Client: My target is the medium/long-chain acyl-CoA thioesterase YigI from Burkholderiales: MNPAVLEAGADSVTDHTPDHTPDTRALFAQVAFNHLLGLQREFAEGGVARLSLDLRPELTNNFGVVHGGVLMSLMDSAMSSAALSASGFQKAVVTIDMSTSFHRPGRGRLLAHASCQGGGRSVCFCEARVEDASGQVVARAMGTFRYVRV

The starting design is a 66-residue minibinder: MTLEEKIRAAIKEQEEAHIEKVKKLLKEDDPDISEEEFAAKVEKLSKRVKEFRKEKLEVALRIVFG

Predicted complex (target, then binder):
Amino acid sequence: MNPAVLEAGADSVTDHTPDHTPDTRALFAQVAFNHLLGLQREFAEGGVARLSLDLRPELTNNFGVVHGGVLMSLMDSAMSSAALSASGFQKAVVTIDMSTSFHRPGRGRLLAHASCQGGGRSVCFCEARVEDASGQVVARAMGTFRYVRV
Amino acid sequence: MTLEEKIRAAIKEQEEAHIEKVKKLLKEDDPDISEEEFAAKVEKLSKRVKEFRKEKLEVALRIVFG
Repeated sequence: MNPAVLEAGADSVTDHTPDHTPDTRALFAQVAFNHLLGLQREFAEGGVARLSLDLRPELTNNFGVVHGGVLMSLMDSAMSSAALSASGFQKAVVTIDMSTSFHRPGRGRLLAHASCQGGGRSVCFCEARVEDASGQVVARAMGTFRYVRV
Repeated sequence: MTLEEKIRAAIKEQEEAHIEKVKKLLKEDDPDISEEEFAAKVEKLSKRVKEFRKEKLEVALRIVFG
């Protein structure tokens, strides 16, 4: 038995919008890597996002300092979330590139702030920073993201 | 060139390359973009790129010169 069927009789007309636009808000929780790292998305709306991460020993070097790769992953996810929210969660995104700058050792609870700074229909340019609990900047990034359908 | 001048030049080159990539991607995304809209987007994004590269330069100079 087929589930409930969308209206099929409109196939003959030009449609300037998709038949439906999937809600991509849930994609964050479905990414196993985000769960592996323990990333928490506190919000993403209007092209702005905030994520947090409570460090644990697996994410740090021998001195309790977060690995640079973890910072890159945190910022990539934050910028991706900002880009998704800028689309109203009507699209998915893939990372095209990132550039990072590591400013200070990161310890403890880290907070990533990201925003979409511009773009168009298929591309979004974002920036991010990571702060520690004292509000000091640990790292910054800029990234380019391509919007993809479903 | 002094070492400081070399560092400044390298960061400036990165900035210029980054801005050129932004311009290229904007044109690919919308080949019919008007000159006015293109210039406005480039100006806004270039300001963010320049600030990012300025912060990177400051970190690099601090590492090398204290």

Where does it sit?

Consultant: Its two helices lie across the target's strands. Helix 1 meets target Asp97, Phe125 and the Gly120–Ser122 loop, while helix 2 runs from target Gln117 past Met142 to His103. These structures and all binding outcomes are computed, not measured.

Client: What do the substitutions L45H, K50R and E55H in helix 2 do?

Consultant: They are predicted to be neutral. His45 rests on target Gln117 and Phe125 as leucine does, His55 stays against target Arg140, and position 50 makes no lasting contact either way.

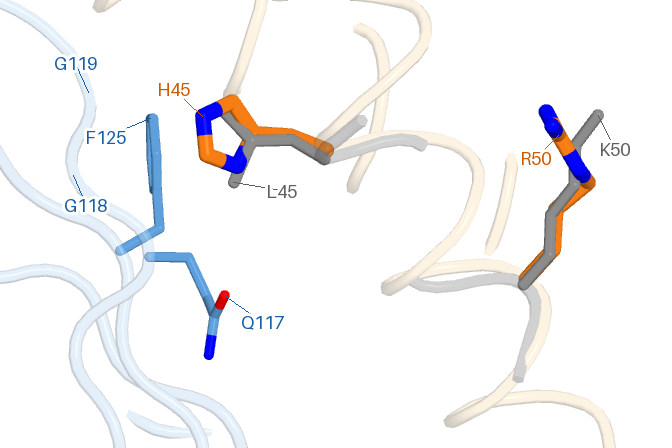
L45H and K50R, with target Gln117 and Phe125; old side chains are gray, new ones orange and target residues blue. These views use one predicted model apiece and draw its polar contacts as dashes; the discussion ignores those that don't recur across predictions.

Client: And L25D, D29T and K41N?

Consultant: Predicted binding is about the same. Asp25 keeps target Phe125 but approaches the like-charged Asp97, and Asn41 preserves a hydrogen bond to target Gly119. Thr29 loses aspartate's hydrogen bonds to target Arg121 and Ser122, though binder Asp30 now bonds to the Arg121 backbone, perhaps compensating.

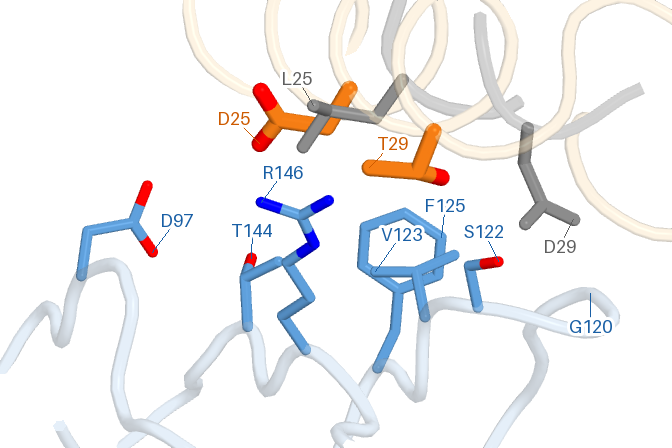
D29T and L25D near target Asp97, Ser122, Val123 and Phe125.

Client: What about L26F, L45I and F52W?

Consultant: The modelled interface holds level. Phe26 and Ile45 still cover target Phe125. Trp52 occupies phenylalanine's patch, target Ser99–Ser101 and Arg140–Met142, adding a hydrogen bond to Ser99. Binder His18, Lys41 and Val59 lose contacts, which may offset the gains.

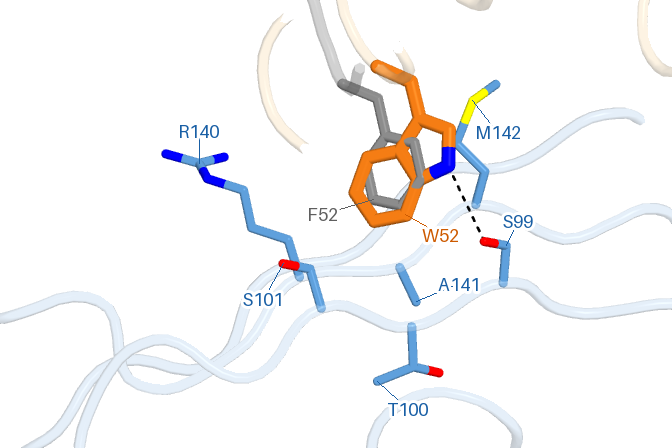
F52W with target Ser99, Ser101, Arg140 and Met142.

Client: How does a variant with D29W, K44H and R48Q fare?

Consultant: It is a far poorer predicted binder, with no reliable placement on the target. Tryptophan cannot reproduce Asp29's bonds to the target loop, and glutamine lacks the charge for Arg48's salt bridge to target Glu127. Either could matter, whereas Lys44 only grazes target Gln117.

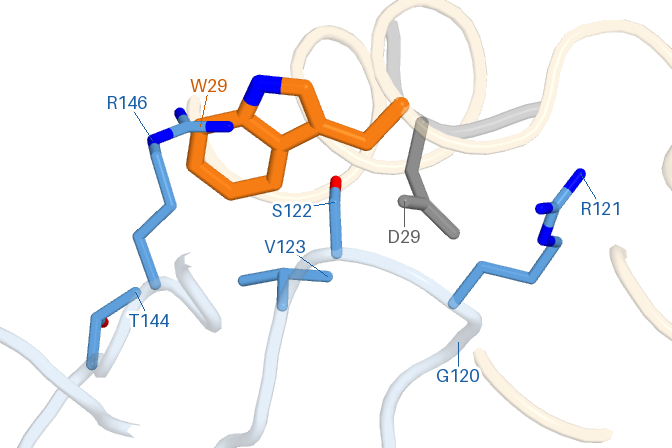
D29W laid onto the earlier design's pose, beside target Gly120–Val123.

Client: And H18V, F52L and V59Q?

Consultant: These are predicted to impair binding severely, leaving the pose uncertain. In the starting design, His18 and Phe52 both touch target Met142, and Val59 touches target His103. Smaller side chains at 18 and 52 plausibly leave the strands poorly covered.

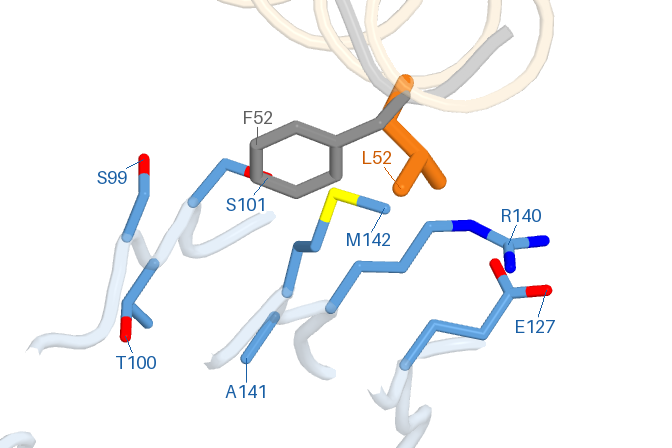
F52L with target Ser99–Ser101 and Arg140–Met142.

Client: What happens with R48K, F52E and R62D?

Consultant: The variant is predicted to bind much worse and has no trustworthy pose. Burying a carboxylate in place of the Phe52 ring is probably costly, but Arg48's salt bridge and Arg62's bond to the target His103 backbone are also at stake.

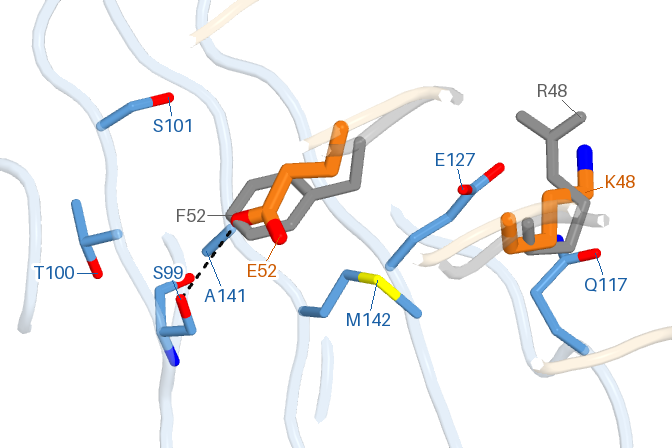
F52E and R48K with target Ser99, Gln117, Glu127 and Met142.

Client: And D29L, K44Y and F52I?

Consultant: The modelled interface deteriorates sharply, again without a dependable pose. Leucine lacks Asp29's hydrogen-bonding group and isoleucine lacks Phe52's flat ring, though neither effect can be separated from K44Y.

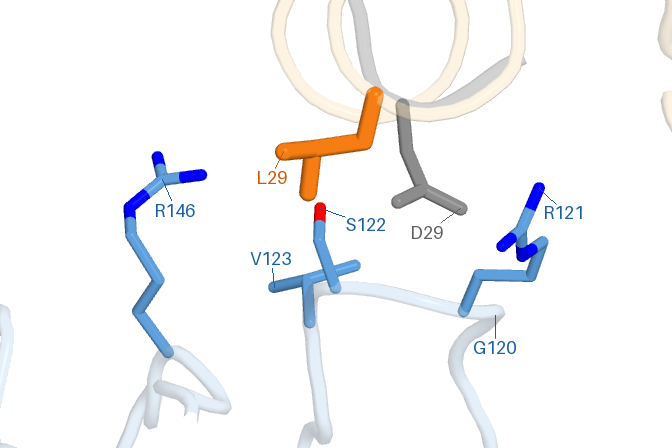
D29L laid onto the earlier design's pose, near target Arg121 and Ser122.

Client: What about D32E with E55H?

Consultant: The pair is predicted to be neutral. Position 32, in the binder's loop, has no stable target contact with either residue, and His55 leans on target Arg140 as glutamate does.

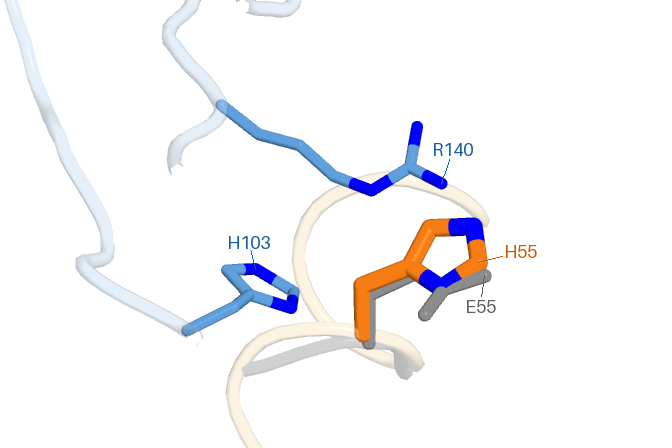
E55H with target His103 and Arg140.

Client: And K21N, D29Y and L45H?

Consultant: That gives a poorer predicted binder. Lys21's salt bridge to target Asp97 becomes a hydrogen bond. Tyr29 reaches target Arg146, but its only hydrogen bond to the loop runs from its backbone to Ser122. His45 keeps leucine's partners, so the diminished polar contacts seem the likelier cause.

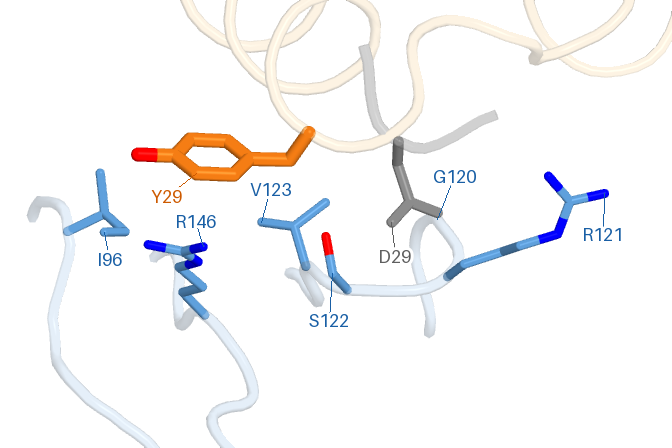
D29Y with target Ser122, Val123 and Arg146.

Client: What do V49W and R62T do?

Consultant: They are predicted to be deleterious. Trp49 keeps target Met142 and adds Ser99, but binder His18 loses Met142, possibly through crowding. Thr62 gives up arginine's bond to the target His103 backbone.

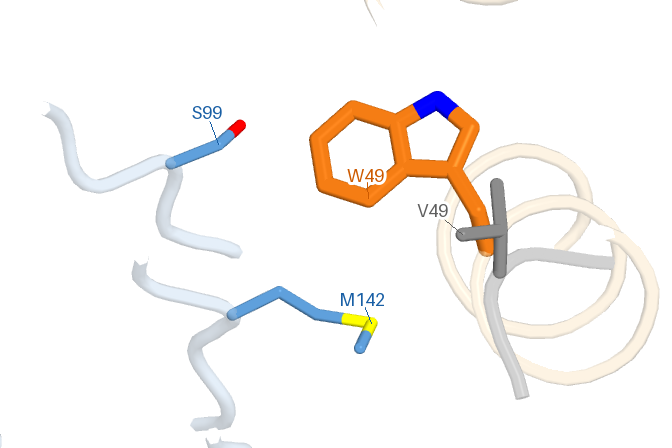
V49W with target Ser99 and Met142.

Client: And D32E with K56M?

Consultant: This variant is predicted to bind better and replaces the starting design as the current lead. Glu32 still has no regular partner, and Met56 lies against target Ser101 as lysine does. Since D32E appears in an earlier neutral pair, K56M is the likelier contributor. Methionine may pack there without the cost of burying a charge, although the contacts alone don't explain the gain.

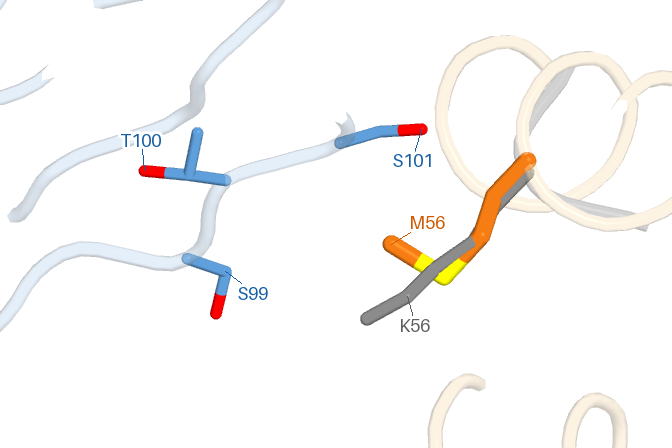
K56M with target Ser99, Thr100 and Ser101.

Client: From that lead, what about D29I and K41H?

Consultant: They are predicted to impair binding greatly. His41 retains the bond to the target Gly119 backbone and adds packing. Ile29 touches target Ser122 and Val123 but loses all of aspartate's hydrogen bonds, suggesting that nonpolar contact is a poor substitute at this loop.

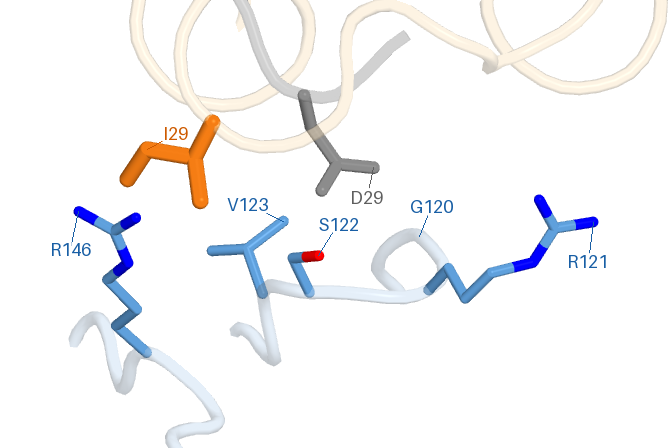
D29I with target Arg121, Ser122 and Val123.

Client: And D29S with V49A?

Consultant: The modelled interface deteriorates. Ser29 keeps the loop hydrogen bonds but loses packing against target Gly120 and Val123. Ala49 scarcely reaches target Met142, and binder Met56 leaves target Ser101. Thinner packing may be responsible, even though binder Asp30 gains loop contacts.

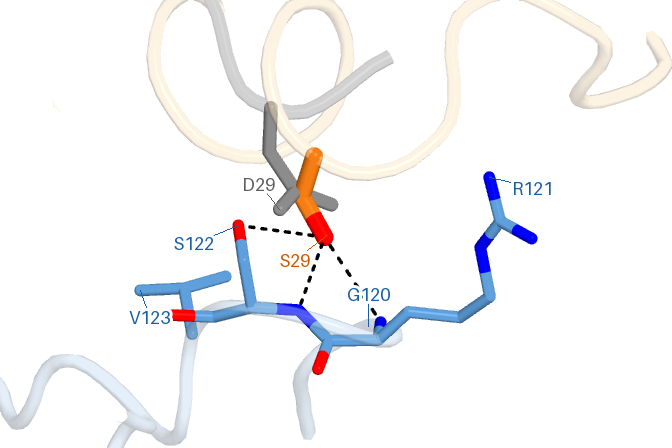
D29S with target Gly120–Val123.

Client: What about K6Q, R53Y and I63K?

Consultant: Together they make a better predicted binder, which becomes the current lead. Lys63 hydrogen-bonds to the target Phe102 backbone, where isoleucine has no lasting contact. Tyr53 loses arginine's bond to target Ser99 and merely brushes it, while position 6 stays off the interface. The new backbone bond may help secure the end of helix 2, but no substitution is tested alone.

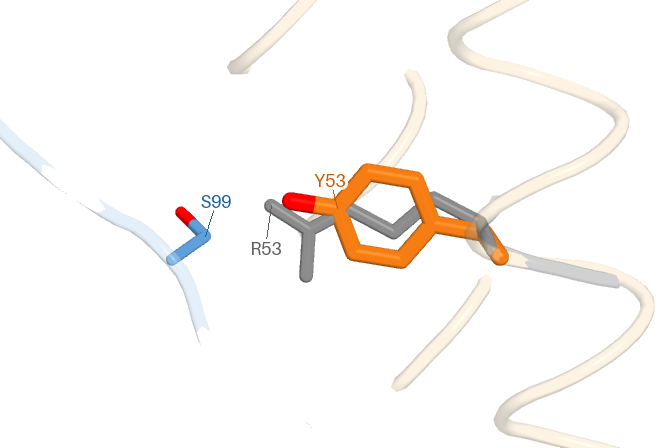
R53Y with target Ser99.

Client: And L45H with E55H on this lead?

Consultant: Predicted binding is essentially unchanged. His45 keeps target Gln117 and Phe125. His55 forfeits the salt bridge that Glu55 makes to target Arg140 in this lead, yet touches both Arg140 and His103, perhaps an even trade.

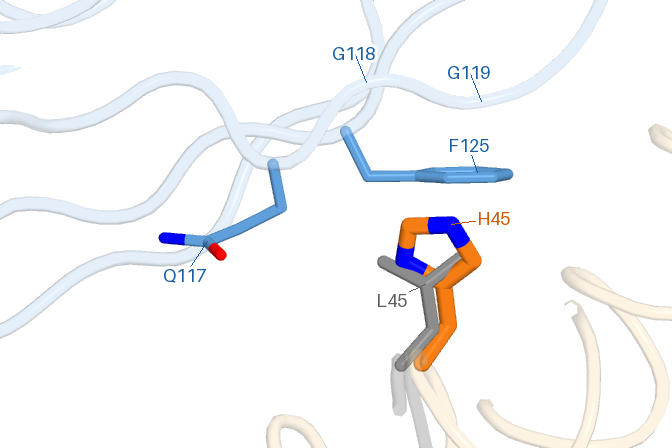
L45H with target Gln117 and Phe125.

Client: How about K44I, V49R and E55R?

Consultant: The variant is predicted to bind worse. Ile44 loses the lead's hydrogen bond to the target Gln117 backbone, Arg49 abandons target Met142 to bond with Gln117, and Arg55 puts a positive charge beside target Arg140. Lost contacts and repulsion could both contribute.

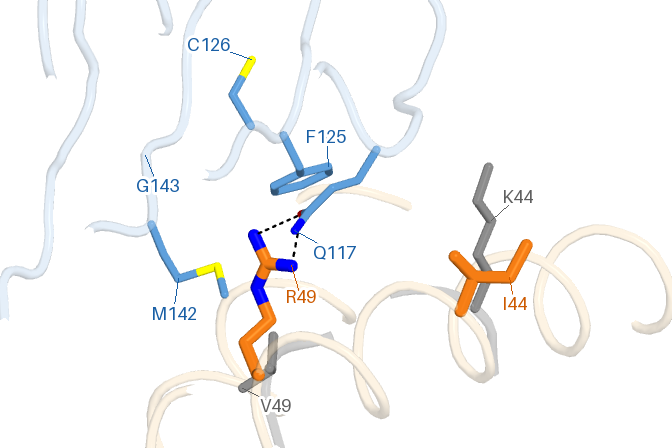
V49R and K44I with target Gln117, Phe125 and Met142.

Client: And E55M with V59Y?

Consultant: These are predicted to be neutral. Met55 stays against target Arg140 without the salt bridge, while Tyr59 keeps target His103 and extends to Arg104, which may balance that loss.

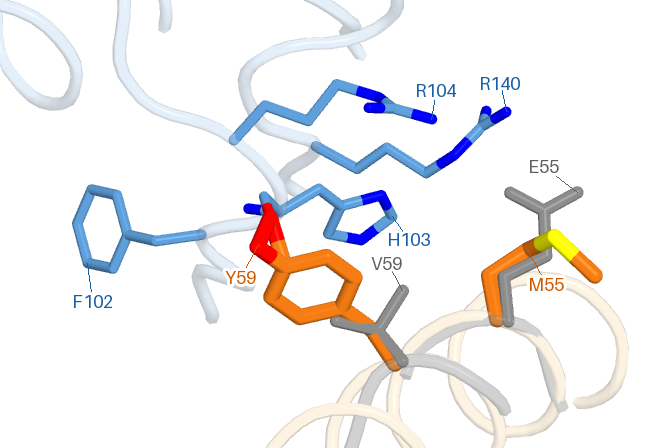
V59Y and E55M with target His103, Arg104 and Arg140.

Client: Which design comes out best?

Consultant: The current lead, carrying K6Q, D32E, R53Y, K56M and I63K. It is predicted to bind far better than the start, with a confidently modelled interface: MTLEEQIRAAIKEQEEAHIEKVKKLLKEDDPEISEEEFAAKVEKLSKRVKEFYKEMLEVALRKVFG

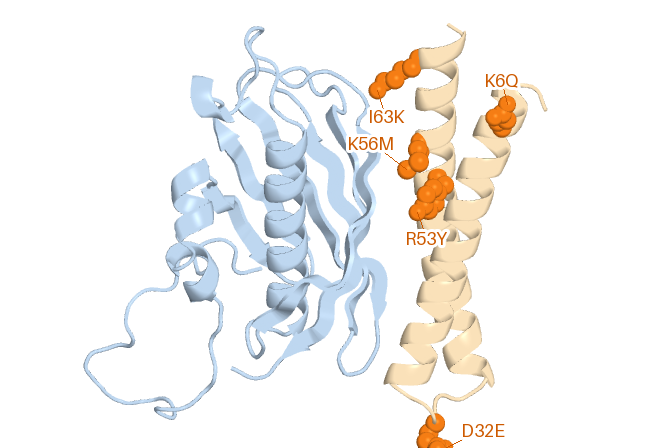
The final complex, with the target pale blue, the binder pale orange and side chains that differ from the start as orange spheres.

Client: So what does this target want from a binder?

Consultant: The predictions favor a broad aromatic side chain at binder position 52, phenylalanine or tryptophan, spanning the strands around target Ser99 and Met142. They favor compact packing from Val49 on Met142, and the best design covers target Phe125 with Val22, Leu25, Leu26 and Leu45. At position 29 they favor a small polar residue, with aspartate both packing against and hydrogen-bonding to the target's Gly120–Ser122 loop.

Around that core, the favored design pairs Lys21 with target Asp97 and Arg48 with target Glu127, sets Met56 on target Ser101, and reaches the target Phe102 backbone with Lys63. Position 45 tolerates histidine or isoleucine, and 55 histidine or methionine.

The predictions disfavor bulky or nonpolar residues at 29, aliphatic or acidic ones at 52, much smaller or larger ones at 49, and a positive charge facing target Arg140. Each preference is an inference, because every variant combines substitutions.